A single cysteine, the only one in the target chain, lies on a sheet among histidines, tyrosines and leucines, with a glutamate-bearing helix nearby. This surface, on a transposase from Flavobacteriaceae, was the site for a 68-residue minibinder. All structures and binding effects described here were predicted by computation, not measured.

Target sequence: MKYQPFETGHYFHIYNRGNNNENIFLEKENYTYFLKLMKKYLLQVSNIYSYCLLPNHFHILLKFKEDSEFQVDKKEKKPVLHQPFSNMLNAYTKSINKRYNRKGSLFQEHLKRIKITEEQYFFKSDYIREHKSIAPSN

Starting binder: MKKKYYLAMQPVLYRDKDGELDFIIIVAKGKTKEKALKKLEKKVREFKAEYDYVVLSPIVVEEREKEV

Folding the sequences together gives this model.
Amino acid sequence: MKYQPFETGHYFHIYNRGNNNENIFLEKENYTYFLKLMKKYLLQVSNIYSYCLLPNHFHILLKFKEDSEFQVDKKEKKPVLHQPFSNMLNAYTKSINKRYNRKGSLFQEHLKRIKITEEQYFFKSDYIREHKSIAPSN
Amino acid sequence: MKKKYYLAMQPVLYRDKDGELDFIIIVAKGKTKEKALKKLEKKVREFKAEYDYVVLSPIVVEEREKEV
């Protein structure tokens, strides 16, 4: 699956899910810690407009900062927009593994994202069709 | 030449037809803020009629420009 590259100055719907549809949040403290990590890592590159933390997945609506909002004094490489997400999710996973005696990855491999554009992007129809479960479990 | 338009975005928490909580962003475009919001309101109303559990987050409106 090929994901849209992150772009400065654009709104993105960013989401990911736990491996095997398992819960990524088990206790109230897990939610609070995830929010703390979001502030620590994501605000470096973006403004966050909305988020939803569900037991087995999360969703974030954010707008990446414009190129001019990054403090680049020289021909230095601009911050890699995906790096803060990797850092955040890795930090969260390590904390969960330590707290609950788990090993391995917590999140599905690729951070999912949808760029919100003027081309009448129909998030509802496409997202709902692709997200439907094959069999209800009740 | 550049022309202004508006994107109105409403994040929505809902329970899907399989009973799972999920999250989408409903988007509408208009030449004015009012037209974008009116179109968004209609889309959201239709969405709420289709699903039993729907929680709306605050609307985000952004003015954008398009080369013509």
């Amino acid at each position: 699956m090929k994901y849209q590259p992150f772009e400065t100055g654009h709104y993105f719907h960013i989401y990911n899910r736990g491996n095997n549809n398992e819960n990524i949040f088990l206790e109230k403290e897990n939610y609070t810690y995830f929010l703390k990590l979001m502030k620590k890592y994501l605000l470096q590159v973006s403004n966050i407009y909305s988020y939803c933390l569900l037991p087995n997945h999360f969703h974030i609506l954010l707008k990446f900062k414009e190129d001019s909002e990054f403090q680049v004094d020289k021909k230095e490489k601009k911050p890699v927009l995906h790096q803060p997400f990797s850092n955040m999710l890795n930090a969260y996973t390590k904390s969960i593994n330590k707290r609950y005696n788990r090993k391995g990855s917590l999140f599905q491999e690729h951070l999912k994202r949808i760029k919100i554009t003027e081309e009448q992007y129909f998030f509802k129809s496409d997202y709902i069709r692709e997200h439907k479960s094959i069999a209800p479990s009740n | 030449m550049k022309k202004k338009y508006y994107l109105a975005m409403q994040p929505v928490l809902y329970r899907d037809k399989d009973g799972e909580l999920d999250f989408i962003i409903i988007v509408a475009k208009g030449k004015t803020k009012e037209k974008a919001l009116k179109k968004l309101e209609k889309k959201v109303r239709e969405f709420k009629a289709e699903y039993d559990y729907v929680v709306l987050s605050p609307i985000v409106v952004e003015e954008r420009e398009k080369e013509v």

The binder laid its strands against the site. From strand 1, M9 contacted target Y11 and I116, while strand 2 ran from target L54 across C52 and H13 to E118. Each variant was compared with the template, the best design up to that point. Below, substituted residues belong to the binder, and the partners they touch belong to the target.

## Variant 1

Y5K changed a strand 1 residue with no lasting contact. On strand 2, I25S replaced an isoleucine lying against H13, L61 and I116, and V27W a valine touching I116. Predicted affinity was much lower, and no reliable pose emerged. Serine probably left a hydrophobic patch uncovered, while tryptophan may have crowded it.

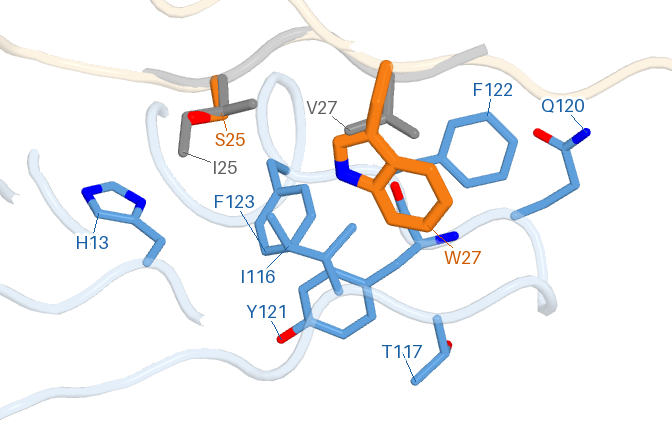
V27W and I25S, laid onto the template's pose near target H13, I116 and Y121, with old side chains gray, new ones orange and target residues blue. Here and below, any dashes link polar atoms that lie close in one sampled model; the discussion ignores those that don't recur across predictions.

## Variant 2

P11E removed a strand 1 proline resting on S50. E62P removed a strand 4 glutamate that lay against Y11 and formed a salt bridge with K63. The pair was predicted to be deleterious, and the binder's placement became uncertain. Proline cannot pair with lysine, and its missing backbone NH may also have disrupted the strand.

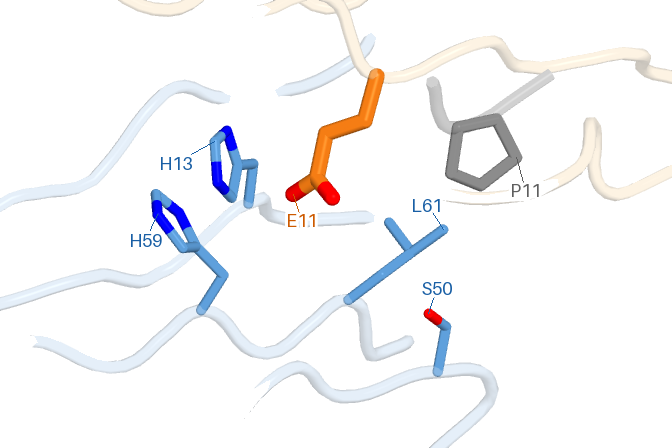
P11E with target H13, S50, H59 and L61.

## Variant 3

L13M altered a strand 1 leucine grazing C52 and L54, K29R a strand 2 lysine against E118, and K43E a helix residue without a steady partner. Predicted affinity was lower. In a shifted pose, M13 contacted C52, R29 made a salt bridge with E118, and binder V27 reached Y121. These gains do not explain the decline, though E43 may have been unwelcome near the target's acidic helix.

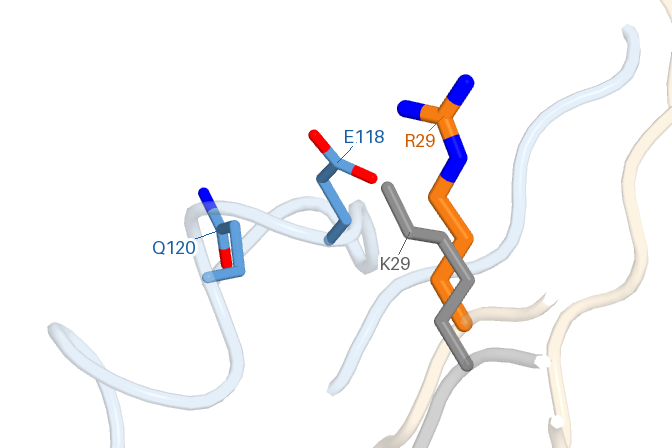
K29R with target E118 and Q120.

## Variant 4

Both substitutions fell on strand 1: Y5S, at a position without stable contact, and L7Y, where leucine brushed T117 and E118. Together they were predicted to be strongly deleterious. No dependable complex was obtained, and such sparse original contacts offer little explanation.

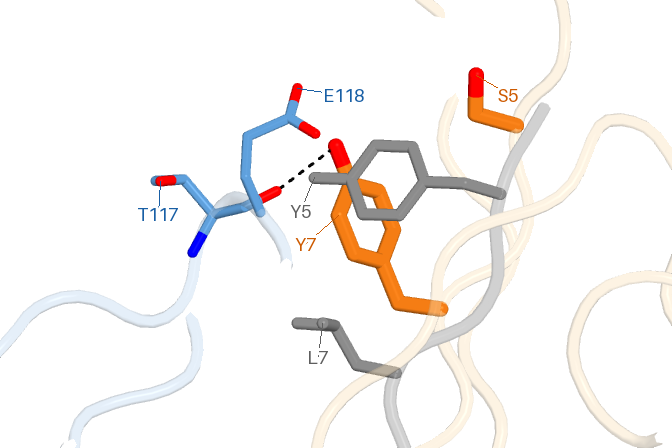
L7Y and Y5S with target T117 and E118.

## Variant 5

L21T and F23N changed strand 2 residues that covered L54 and the C52/H59 pair, respectively. F47E changed a helix residue with no regular target partner. Predicted affinity fell far below the template's, with no convincing pose. Making all three positions more polar may have weakened both the interface and the binder's own packing.

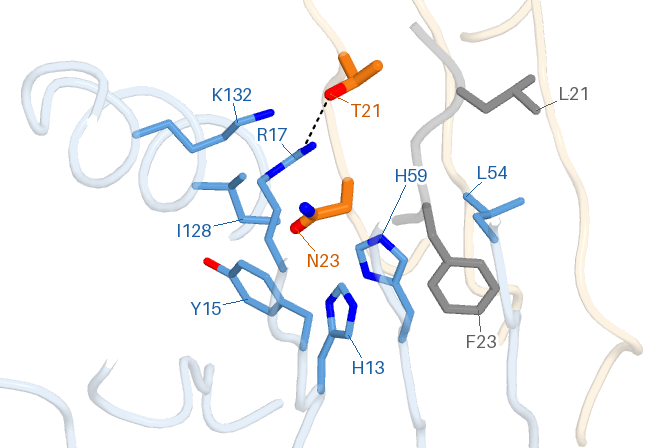
F23N and L21T with target H13, L54 and H59.

## Variant 6

F23M exchanged the ring on C52 and H59 for a flexible, nonpolar chain. It came with K43R, at the helix position lacking steady contact, and R64M on strand 4, where arginine skimmed G9, H10 and Y11. The combination was predicted to be beneficial and became the template.

The binder shifted, leaving M23 against H59 and neither R43 nor M64 with a consistent partner. Methionine may have fitted the sheet more easily, but its contribution could not be separated from the others.

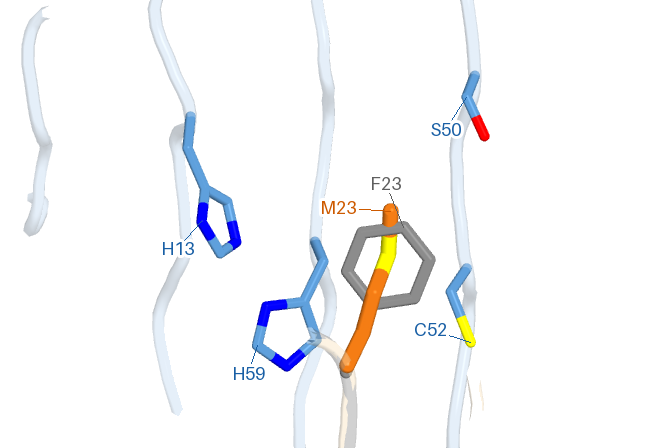
F23M with target H13, S50, C52 and H59.

## Variant 7

L13R replaced a leucine that now lay on L54, and I25V shortened the side chain on H13, L61 and I116. I26Q changed a strand 2 neighbor with no steady contact. The variant had lower predicted affinity.

V25 kept its partners, but R13 only grazed S137, and Q26 only Y121. As the pose moved, binder M23 gained contact with H13 and a backbone hydrogen bond to Y127, while binder L21 left L54. Reduced hydrophobic burial may have outweighed the gains.

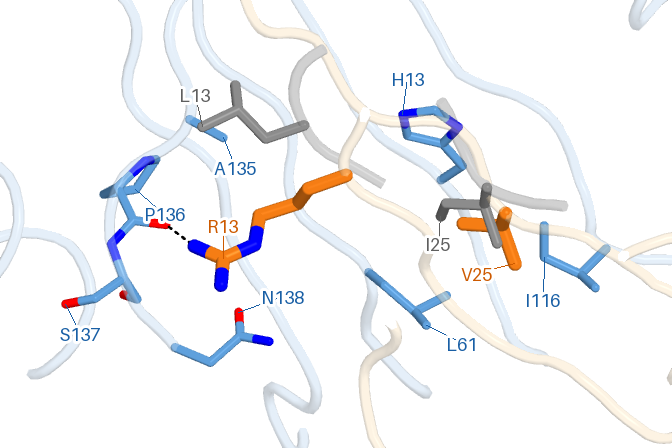
I25V and L13R with target H13, L61, I116 and S137.

## Variant 8

Two arginines entered strand 2. I24R replaced an isoleucine against K124 and Y127, and K29R a lysine now salt-bridged to E118. Predicted affinity dropped sharply.

R24 merely brushed I128, and R29 touched E118 without the salt bridge. The shift also cost binder L13 its contact with L54 and binder L21 its backbone hydrogen bond to H57. These losses may have contributed, but neither substitution was tested alone.

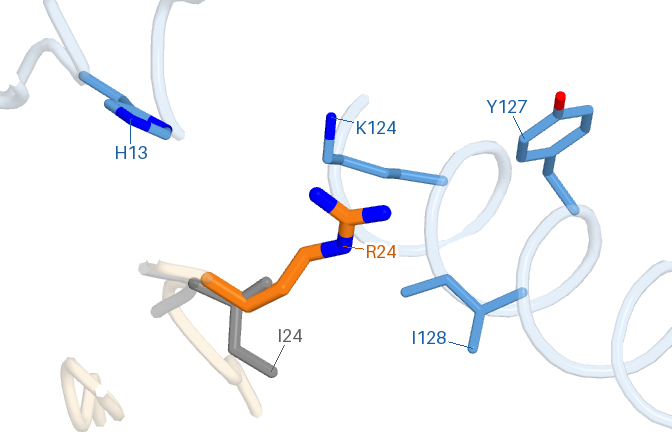
I24R with target K124, Y127 and I128.

## Variant 9

M23Y put a phenol in place of the methionine on H59. L7N and the loop substitution Y51F changed residues in glancing contact with I116 and I128, respectively. The set was predicted to be highly deleterious and gave no trustworthy pose. Since phenylalanine had been accommodated at position 23, any difficulty there may have come from the added hydroxyl.

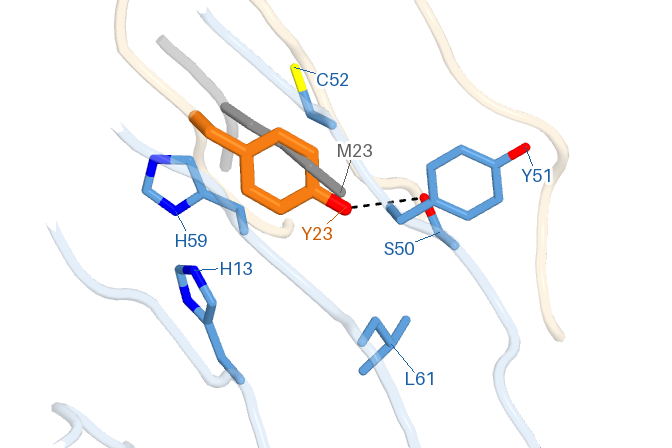
M23Y with target H13, C52 and H59.

## Variant 10

M23K placed a charge where methionine met H59, while K29Y removed the lysine paired with E118. Predicted affinity was far lower, and the binding arrangement was unresolved. Burying an amine against the sheet while giving up a salt bridge was probably costly.

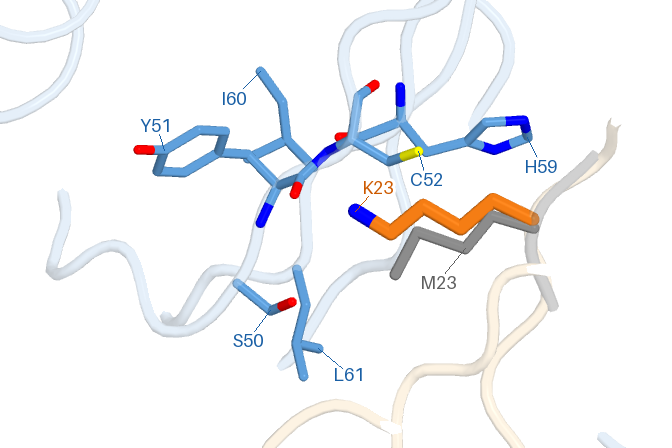
M23K, laid onto the template's pose, with target C52, H59 and L61.

## Variant 11

I24D introduced an acid where isoleucine contacted K124 and Y127, and V27M lengthened the side chain on I116. The effect was predicted to be strongly deleterious, with no credible pose. Aspartate suits strands poorly, and methionine lacks valine's strand-favoring branch, so strand 2 may have been destabilized.

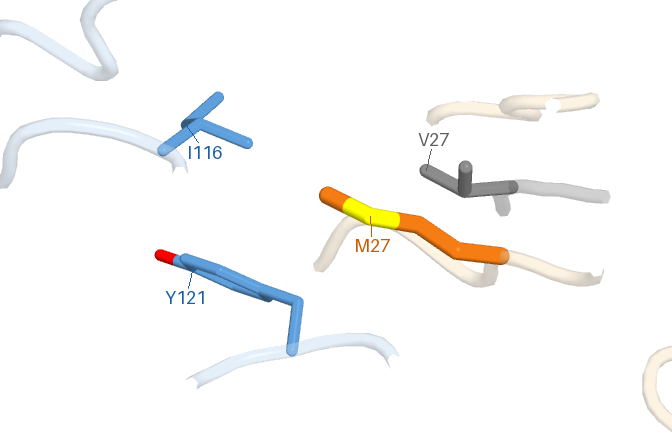
V27M with target I116 and Y121.

## Variant 12

D22G removed a strand 2 aspartate hydrogen-bonded to H59 and Y127. E50R changed a helix residue without a lasting partner, and Y51S the loop tyrosine grazing I128. A large decrease in affinity was predicted, and the pose was indeterminate. Glycine offers no side chain for hydrogen bonding and may have loosened the strand.

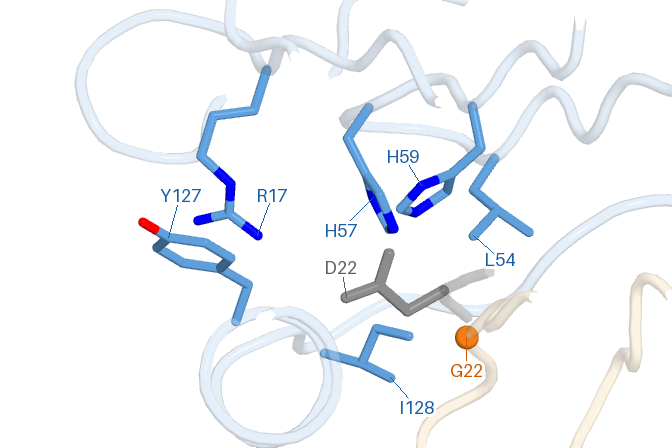
D22G with target H57, H59 and Y127.

## Variant 13

I24R again replaced the isoleucine on K124 and Y127. This time it accompanied E62D, which shortened the acid that lay against Y11, hydrogen-bonded to it and paired with K63. Predicted affinity was much higher, and this variant became the template.

D62 preserved all those interactions, whereas R24 had no steady partner. In the new pose, binder M64 settled on Y11, although binder L13 and L21 lost their packing on L54, and L21 its backbone bond to H57. The shorter acid may have drawn strand 4 closer. Similar losses had occurred in variant 8, so the opposite outcomes suggest that the accompanying substitution mattered more than I24R itself.

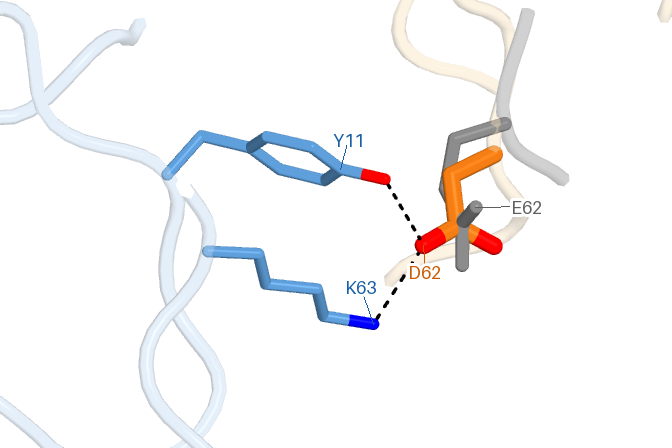
E62D with target Y11 and K63.

## Variant 14

M23I changed the methionine now on C52 and H59, and I25V trimmed the isoleucine on H13, L61 and I116. K39L removed a helix lysine salt-bridged to E118. These substitutions were predicted to be markedly deleterious.

The pose shifted. I23 retained both partners, but V25 no longer reached L61, and L39 had no stable contact. Thinner packing and the missing charge pair were plausible causes.

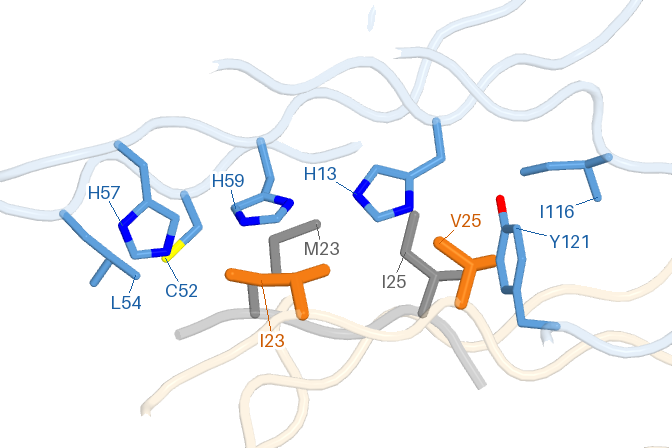
M23I and I25V with target H13, C52, H59 and I116.

## Variant 15

P11V replaced the proline on S50 and L61, L21A a leucine skimming L54 and H57, and M23S the methionine on C52 and H59. Predicted affinity was substantially lower.

Each kept its partners, and binder K39 gained a salt bridge to E119. However, the shift separated binder V27 from Y121 and binder K29 from E118. The smaller side chains at 21 and 23 probably also buried less surface.

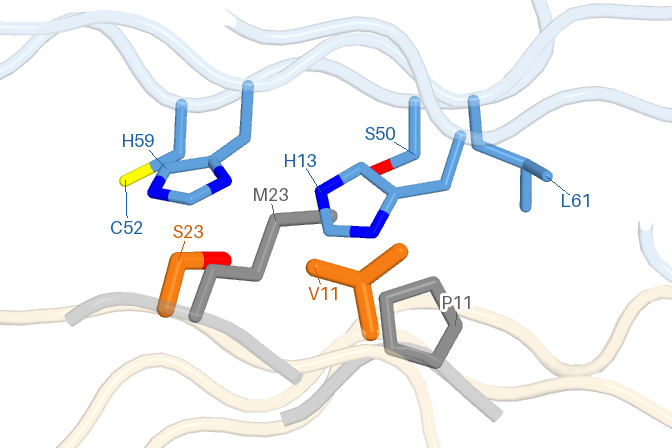
M23S and P11V with target S50, C52, H59 and L61.

## Variant 16

L13F enlarged a residue lightly touching C52 and L54, and V27L the valine on I116 and Y121. D62Y removed the acid bound to Y11 and K63. The variant was predicted to be severely deleterious and lacked a well-defined pose. Tyrosine could not maintain the salt bridge, and the added bulk may have hindered close approach.

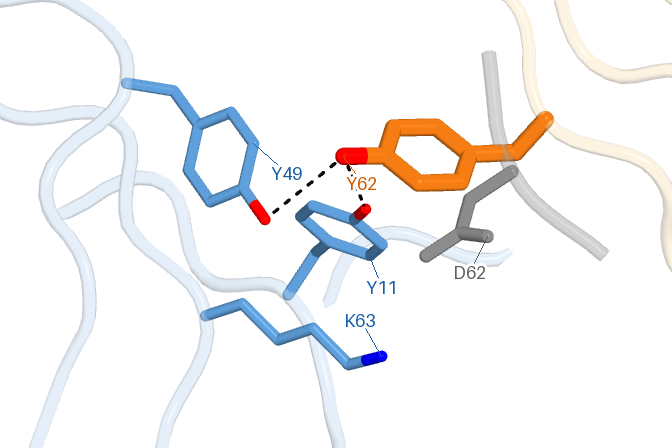
D62Y with target Y11, Y49 and K63.

## Variant 17

M23E made the residue on C52 and H59 acidic, V27H put an imidazole against I116 and Y121, and E46Q neutralized a helix residue without steady contact. Predicted affinity declined.

After a shift in pose, E23 and H27 kept the old partners, and H27 also touched T117 and hydrogen-bonded to its backbone. That bond may not have repaid the cost of stripping water from the new polar groups.

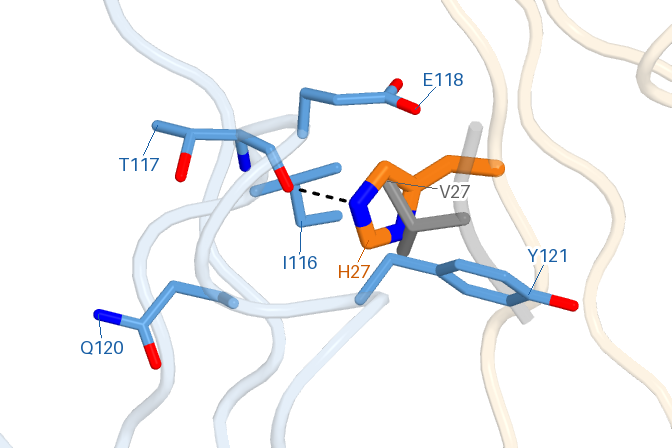
V27H with target I116, T117 and Y121.

## Variant 18

M9V shortened the methionine on Y11 and I116. D22L replaced the aspartate now hydrogen-bonded to H57 and H59, and D62M the one engaging Y11 and K63. Predicted affinity was far lower, with no reliable placement. Nonpolar replacements probably left the acids' former partners unsatisfied.

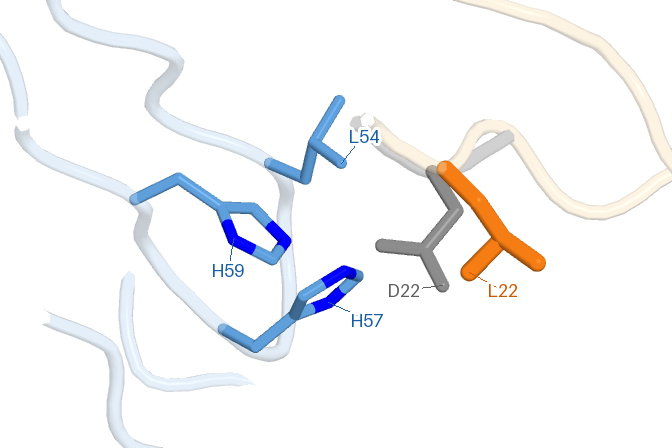
D22L, laid onto the template's pose, with target L54, H57 and H59.

## Variant 19

R24N changed an arginine lacking a regular partner, while I25E charged the position on H13, L61 and I116. The pair was predicted to be strongly deleterious.

N24 reached F122, and E25 hydrogen-bonded to H13 while still touching L61. However, E25 lost I116, and binder V27 left Y121 as the pose moved. A carboxylate was probably ill suited to this largely hydrophobic patch.

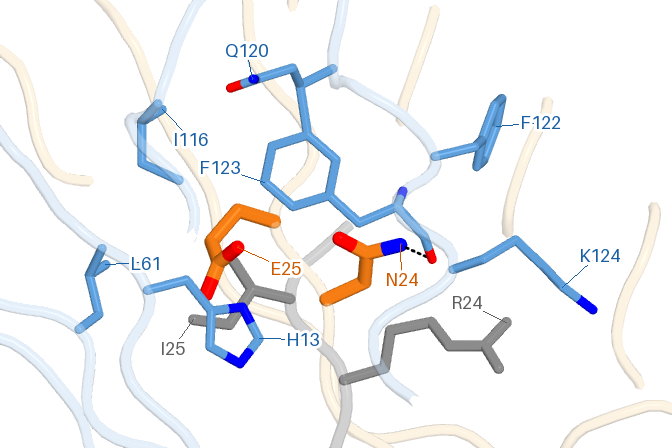
I25E and R24N with target H13, L61, I116 and F122.

## What the target wants

Variant 13 was the best design overall. It carried F23M, I24R, K43R, E62D and R64M, and had a confidently modelled interface and much higher predicted affinity than the starting binder.

Final binder: MKKKYYLAMQPVLYRDKDGELDMRIIVAKGKTKEKALKKLEKRVREFKAEYDYVVLSPIVVDEMEKEV

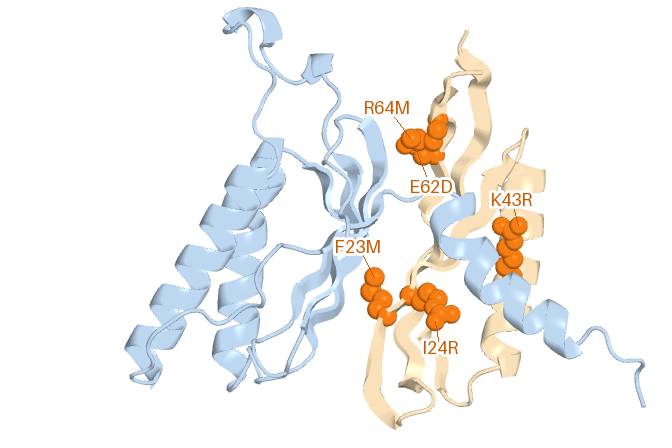
The final complex, with the target pale blue, the binder pale orange and side chains differing from the start as orange spheres.

The predictions favored a nonpolar center. Binder M23 covered target C52 and H59, I25 covered H13, L61 and I116, and the compact V27 met I116 and Y121. Binder M9 and P11 extended this surface, while V60 and M64 flanked target Y11.

Around that center, they favored complementary polar groups: binder D22 for target H57 and H59, and the short acid D62 for target Y11 and K63. Basic binder residues faced the acidic helix, with K29 paired to E119, and K39 and R43 to E118.

Most substitutions were tested only in combination, so individual preferences remain inferences. With that limit, the predictions argued against polar or charged side chains at binder positions 23 and 25, shortening I25, enlarging V27, and removing the acids at 22 and 62 or the lysines at 29 and 39.